Researcher: One leucine in a helix of the target meets the binder's CDR1, CDR3 and framework all at once. The target is an NR LBD domain-containing protein from Caenorhabditis, possibly just one domain of it, and the binder is a nanobody.

Target sequence: MIIQQVPIVFQYQVPALTELFHLSQKAKTELKDHGKLDSSIATAVSRLENNVAVLLLIALMPPTQKLRTVAETAFQNLEDLQNEGHFPIL

Starting nanobody: QVQLQESGGGLVQPGGSLRLSCIASGRTSSIIVMGWFRQVPGKERTFVSGIIIEGGQTYYVNSVKGRFTISRDRAKNTVYLQMNSLKPEDTAVYYCAATLSDSNDRYWGQGTQVTVSS

Here is the predicted structure of the unmutated complex.
């Protein structure tokens, strides 16, 4: 939900990215607590964490075309994750 | 409101080491990401390394991987950049930067000069 309907401006906002990062950390902890760190879901959580972290780091930087391309790739990876059904409430 | 203060720059010979520090003050509990950038006169500021404060995840540009290490001390509100095996091309003004979890604003320090020369 959130990723599919989020406007471009909202997707670049640090508060929204922080919420997604917190979600990834909670999911990682739950997988660790249930002994599922080697699952396909664990791989999906790692992909979520990495792509959100990239976007948070880009928020530090002056915008350039190269960074825009990196950000677009990270957003596409997040959309792919949503389409795979691992994070339906995203 | 966050204020950032860098320190630890200086003159060093090629192959040498320096450790930069960035002390944050103000709304430090709200900082989500910090990083280091560098700038050579006449060129734009470029990313060197970054760290997600909550999780500790680190990132580096390829040219510094294996030589530079970013770390944090949350109790001291400080981020460090350990710079080893320094090369003349590492010569630049190094800036600390931060973003808060509730804002799109970026905060910058004043910069610290690093000069790698014989």
């Amino acid at each position: 939900m959130i990723i599919q309907q989020v406007p471009i401006v909202f997707q670049y906002q640090v508060p929204a990215l922080t919420e997604l990062f917190h979600l990834s950390q909670k999911a990682k902890t739950e997988l660790k607590d249930h002994g599922k760190l080697d699952s396909s879901i664990a791989t999906a959580v790692s992909r979520l964490e990495n792509n959100v972290a990239v976007l948070l780091l880009i928020a530090l930087m002056p915008p350039t075309q190269k960074l825009r391309t990196v950000a677009e790739t990270a957003f596409q990876n997040l959309e792919d994750l949503q389409n795979e059904g691992h994070f339906p409430i995203l | 409101q966050v204020q950032l203060q860098e320190s630890g720059g200086g003159l060093v010979q090629p192959g040498g080491s320096l450790r930069l520090s960035c002390i944050a003050s103000g709304r430090t509990s709200s900082i989500i990401v910090m990083g280091w950038f560098r700038q050579v006169p006449g060129k734009e500021r470029t990313f060197v390394s970054g760290i997600i404060i909550e999780g500790g995840q680190t990132y580096y540009v390829n040219s510094v991987k294996g030589r530079f290490t970013i770390s944090r001390d949350r109790a001291k509100n400080t981020v460090y950049l350990q710079m080893n095996s320094l090369k003349p091309e590492d010569t630049a003004v190094y800036y600390c930067a931060a973003t808060l979890s509730d804002s799109n604003d970026r905060y910058w320090g004043q910069g610290t000069q690093v000069t790698v020369s014989s």

Modeller: That leucine is the target's L60, numbering sequentially along each chain rather than by an antibody scheme. All structures and binding changes here are computed, not measured.

Researcher: Would Q to H at position 57, with D to L at position 102, be a step backward for this binder?

Modeller: Yes, predicted binding worsens. In CDR2, Q57 lies against the target's F21 and hydrogen-bonds to its E49, while D102 in CDR3 only grazes the target's P15. The candidate has no reliable pose, so neither mutation can be singled out. The start remains the best design so far.

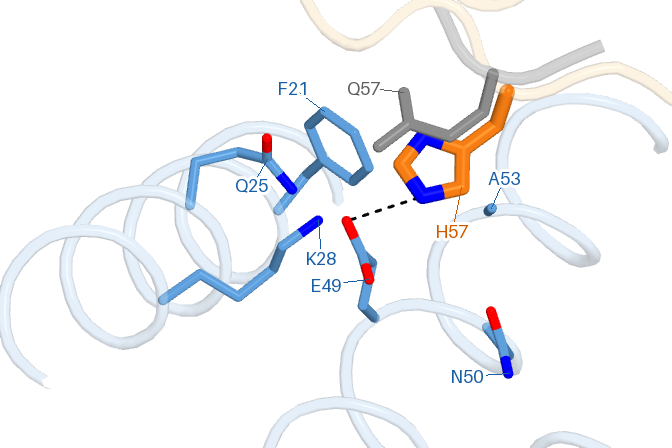
Q to H at position 57 near the target's F21, E49 and A53, with the old side chain gray, the new one orange and target residues blue. Throughout, dashed lines are the polar contacts of just the one model drawn; the text follows the consensus of the predictions, so the two can differ.

Researcher: With G to N at position 55 and T to K at position 99, is the binder stronger or weaker?

Modeller: Stronger, in the prediction. N55 gives CDR2 a side chain that rests on the target's F21 and hydrogen-bonds to E49, contacts the binder's Q57 gives up. In CDR3, T99 touches the target's V14, whereas the longer K99 lies along its A59 and L60 and bonds to the A59 backbone. Either mutation could be responsible, and both carry forward.

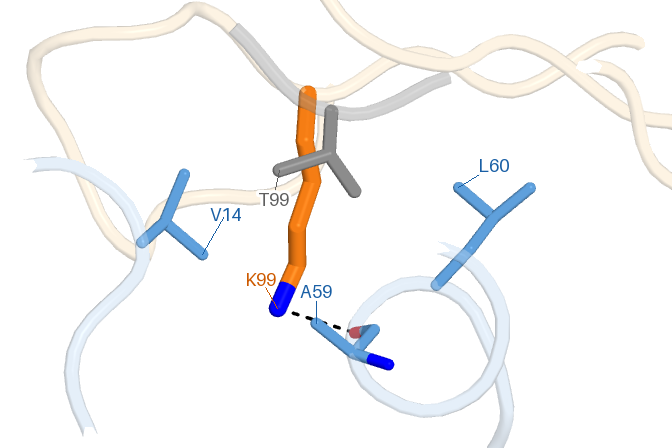
T to K at position 99, with the target's V14, A59 and L60.

Researcher: Does I to V at position 52 improve binding?

Modeller: Yes, the predicted gain is large. This CDR2 residue sits in the target's hydrophobic patch of F21, A53, L56 and L57. Valine, one carbon smaller, keeps these contacts except L56. I infer that it fits a tight space more comfortably. It joins the best design so far.

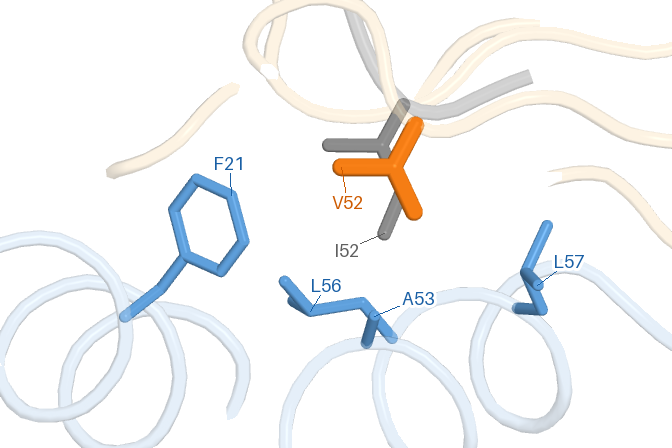
I to V at position 52, with the target's F21, A53, L56 and L57.

Researcher: Is binding lower or higher after Q to R at position 57 and K to L at position 99?

Modeller: Neither; it is predicted to be essentially the same. R57 touches the target's A53 just as glutamine does. L99 loses the backbone hydrogen bond but still covers the target's A59 and L60, which suggests that packing does much of the work here, unless the mutations offset each other. Neither is kept.

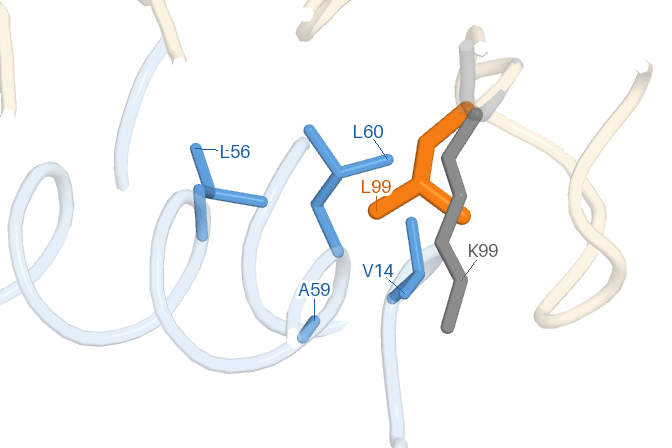
K to L at position 99, with the target's V14, L56, A59 and L60.

Researcher: With I to L at position 32 and G to P at position 35, does the binder still hold on as well?

Modeller: No, it is expected to hold on far less well, and no convincing pose emerges. In CDR1, I32 rests on the target's L56, and G35 skims L60. Proline might distort the strand there, but the leucine could also be at fault. Both are dropped.

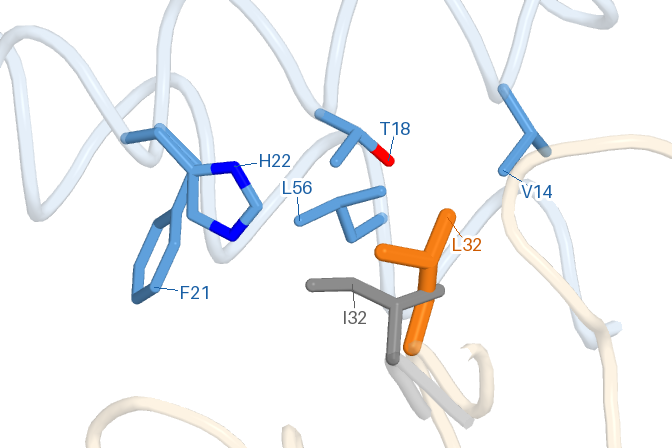
I to L at position 32, laid onto the earlier design's pose, near the target's T18, F21 and L56.

Researcher: Would A to Y at position 97, with D to Q at position 102, be a step backward?

Modeller: Yes, predicted binding worsens sharply. These CDR3 residues start with only faint contacts, A97 to the target's L60 and D102 to its P15. Tyrosine may be too bulky beside L60, but with an uncertain pose that is conjecture. Neither stays.

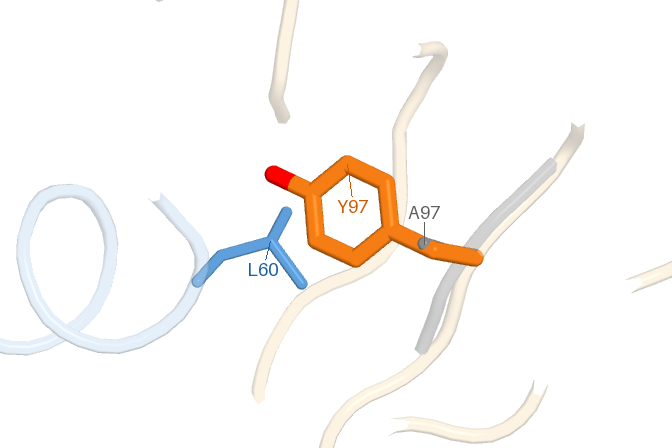
A to Y at position 97, laid onto the earlier design's pose, beside the target's L60.

Researcher: Which describes N to T at position 55 with L to I at position 100, a stronger binder or a weaker one?

Modeller: A much weaker one, as modelled. T55 still touches the target's F21 but loses the bond to E49, perhaps because its hydroxyl has less reach than asparagine's amide. In CDR3, I100 brushes the target's V14 as leucine does. The lost bond is a plausible but unproven cause, and the pair is set aside.

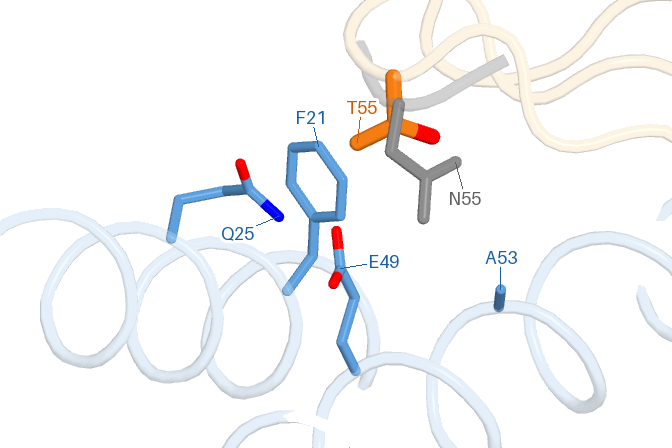
N to T at position 55, with the target's F21, Q25 and E49.

Researcher: Does A to R at position 97, with R to Y at position 106, improve binding?

Modeller: No, it makes predicted binding much worse. R97 gains packing and a backbone bond at the target's L60. Y106 still touches L60, but its bond goes to the A59 backbone instead. Meanwhile, the binder's K99 and N104 lose their bonds to the target's A59 and V14. The bulky newcomers seem to displace existing CDR3 contacts, and neither is retained.

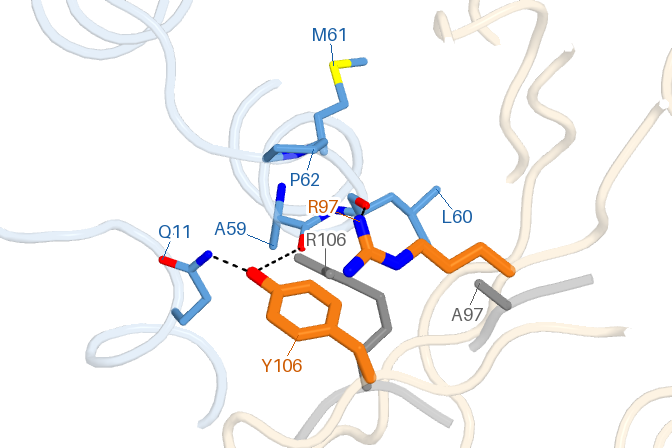
R to Y at position 106 and A to R at position 97, with the target's A59, L60, M61 and P62.

Researcher: Is binding lower or higher after Q to A at position 57 and T to D at position 58?

Modeller: Higher, the model predicts. Alanine reduces glutamine's packing on the target's A53 to a light touch, and position 58 hardly meets the target's L57 either way. Nearby, the binder's V52 gains contact with L56. CDR2 may be settling more snugly, though the credit cannot be divided. Both mutations enter the best design so far.

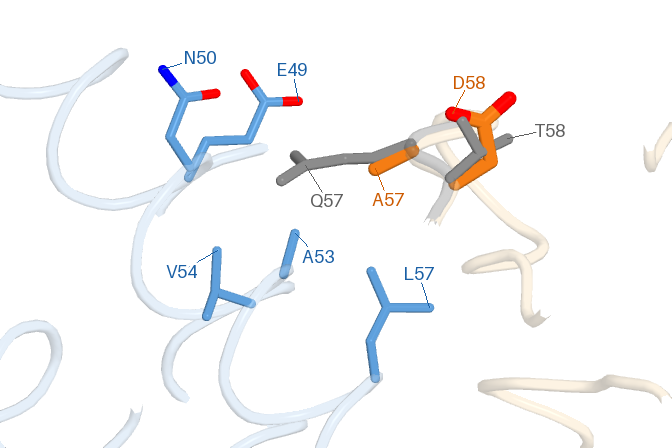
Q to A at position 57 and T to D at position 58, with the target's E49, A53 and L57.

Researcher: After E to R at position 54 and D to F at position 102, does it still hold on as well?

Modeller: No, its predicted hold is far weaker. E54 in CDR2 leans on the target's F21 and hydrogen-bonds to H22. Arginine touches F21 and Q25 but loses that bond, plausibly because it cannot accept one as a carboxylate does. F102 stays marginal at the target's P15, so losing aspartate could matter in ways the contacts miss. Both are discarded.

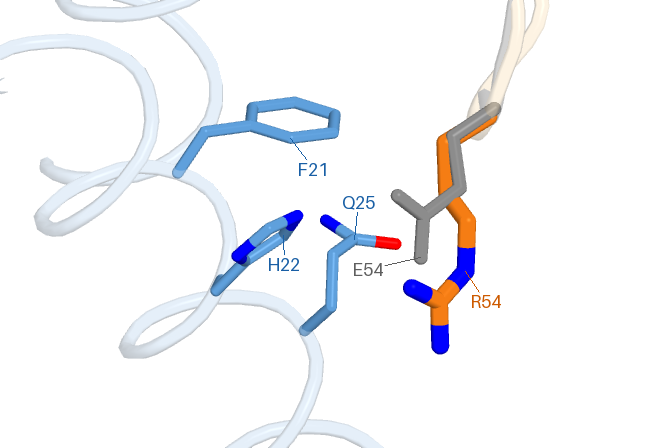
E to R at position 54, with the target's F21, H22 and Q25.

Researcher: Would V to I at position 52, with K to T at position 99, be a step backward?

Modeller: Yes, a large one in the prediction. Both restore starting residues. I52 keeps the target's F21 and A53 but loses L56 and L57, while T99 leaves A59 and L60 for V14. This fits the earlier preference for valine and suggests that threonine lacks the reach. V52 and K99 stay.

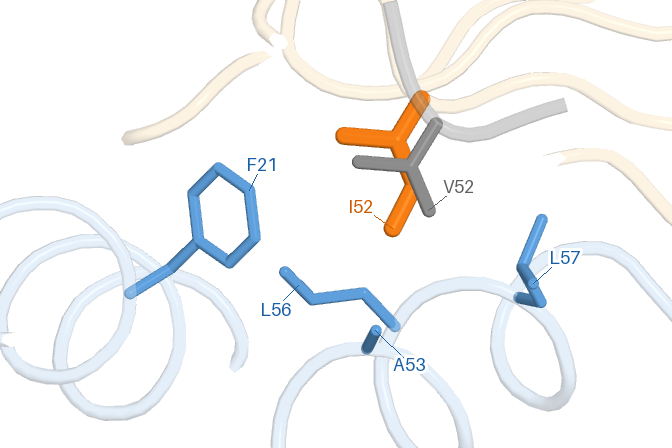
V to I at position 52, with the target's F21, A53, L56 and L57.

Researcher: Do L to N at position 100 and N to R at position 104 give a stronger binder or a weaker one?

Modeller: A far weaker one, by the computation. Position 100 remains peripheral, but R104 finds no stable contact, whereas asparagine bonds to the target's V14 backbone. The binder's K99 and S101 also lose their bonds to the target's A59 and T18, so CDR3 appears to loosen as a whole. Neither mutation carries forward.

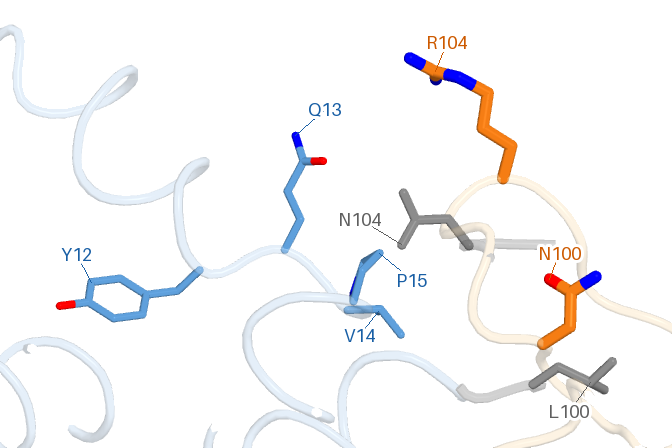
N to R at position 104 and L to N at position 100, with the target's Q13, V14 and P15.

Researcher: Does K to R at position 99 improve binding?

Modeller: No, predicted binding is much worse. Arginine keeps the charge and lysine's contacts with the target's A59 and L60, and adds V14. However, the binder's V52 loses the target's L56, and S101 loses its bond to T18. The broader guanidinium group may push the neighboring loops out of position. Lysine stays.

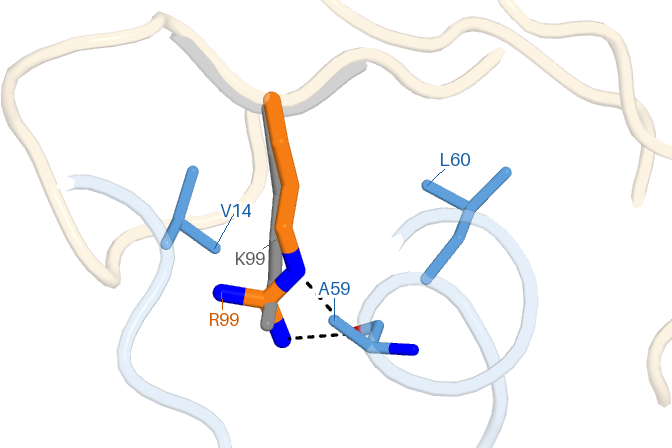
K to R at position 99, with the target's V14, A59 and L60.

Researcher: Is binding lower or higher after G to N at position 50?

Modeller: Lower, as predicted. Glycine in CDR2 scarcely touches the target's L57 and L60, while asparagine packs on L57 and bonds to both backbones. Yet the binder's V33 loses L57, and its F47 and K99 lose L60. The new bonds apparently fail to repay the disrupted hydrophobic packing, so glycine remains.

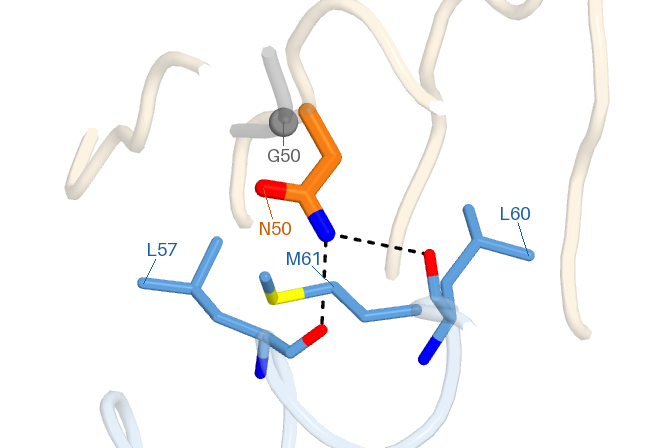
G to N at position 50, with the target's L57, L60 and M61.

Researcher: With I to L at position 51 and E to S at position 54, does it still hold on as well?

Modeller: No, it is modelled as holding far less well. Position 51 in CDR2 only skirts the target's L57 with either residue. The short S54 loses the H22 bond and most of the F21 contact. That again points to glutamate, although both of its replacements come with a second mutation. The pair is dropped.

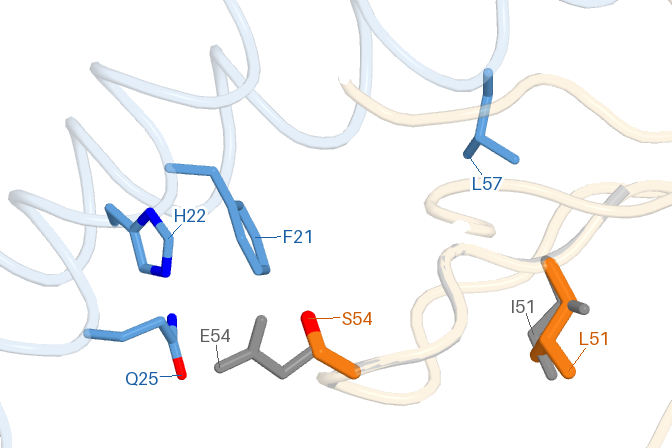
E to S at position 54 and I to L at position 51, with the target's F21, H22 and L57.

Researcher: Would L to V at position 100, with S to F at position 101, be a step backward?

Modeller: Yes, predicted binding falls steeply, with no dependable pose. L100 only brushes the target's V14, but S101 nestles against T18 with a backbone hydrogen bond. A phenyl ring may not fit that close approach, though valine could contribute too. Neither is adopted.

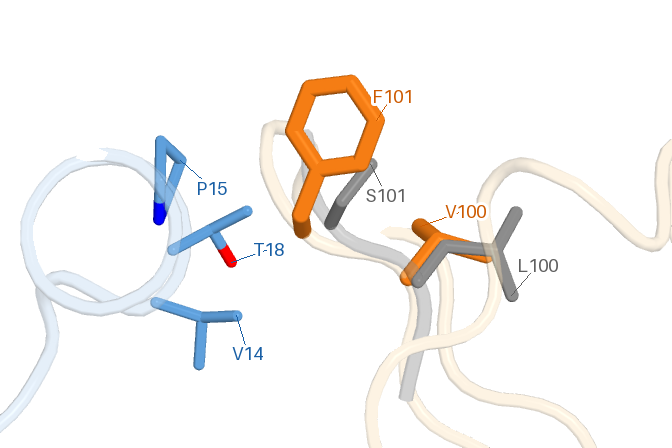
S to F at position 101 and L to V at position 100, laid onto the earlier design's pose, with the target's V14, P15 and T18.

Researcher: Does N to Q at position 104 make a stronger binder or a weaker one?

Modeller: A weaker one, in the prediction. The longer amide keeps the bond to the target's V14 backbone, packs on V14 and adds a bond to the Q11 backbone. These contacts do not explain the decline. Asparagine stays.

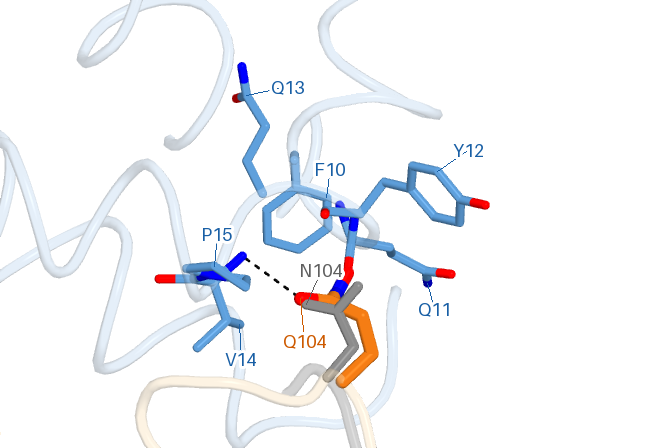
N to Q at position 104, with the target's Q11, Q13 and V14.

Researcher: Which design is best overall, and what does this target want?

Modeller: The best carries V52, N55, A57, D58 and K99. It is predicted to bind far better than the start, with a confidently modelled interface.

Final nanobody: QVQLQESGGGLVQPGGSLRLSCIASGRTSSIIVMGWFRQVPGKERTFVSGIVIENGADYYVNSVKGRFTISRDRAKNTVYLQMNSLKPEDTAVYYCAAKLSDSNDRYWGQGTQVTVSS

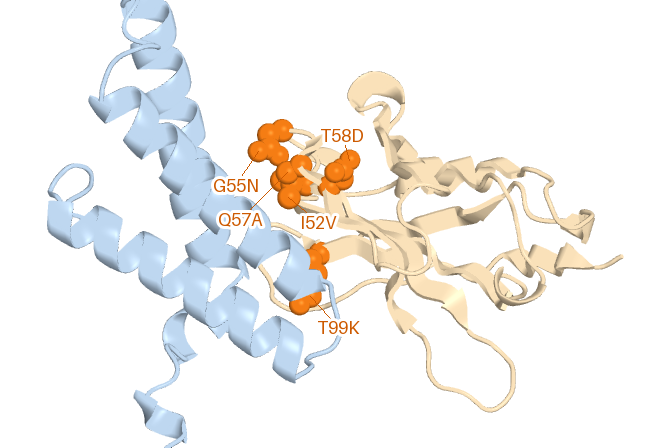
The whole final complex, target pale blue and binder pale orange, with side chains that differ from the start as orange spheres.

Modeller: The predictions favor close hydrophobic packing on the target's helices. The binder's V52 suits the F21, A53, L56 and L57 patch better than isoleucine. Its I32 and V33 cover L56, L57 and L60, while framework F37 and F47 meet the stretch from L60 to P62.

Around that core, the favored design pairs an acidic E54 with the target's H22 and an amide at 55 with its E49. Binder position 99 seems to need a chain that reaches A59 and L60 without arginine's bulk, namely lysine or possibly leucine. S101, N104 and R106 secure CDR3 through hydrogen bonds at the target's T18, V14 and L60.

The predictions argue against enlarging the binder's G50 or N104 and, less certainly because those mutations come in pairs, against bulk at 97 or 101, proline at 35 and replacing D102. Above all, they disfavor adding contacts that displace those already fitting.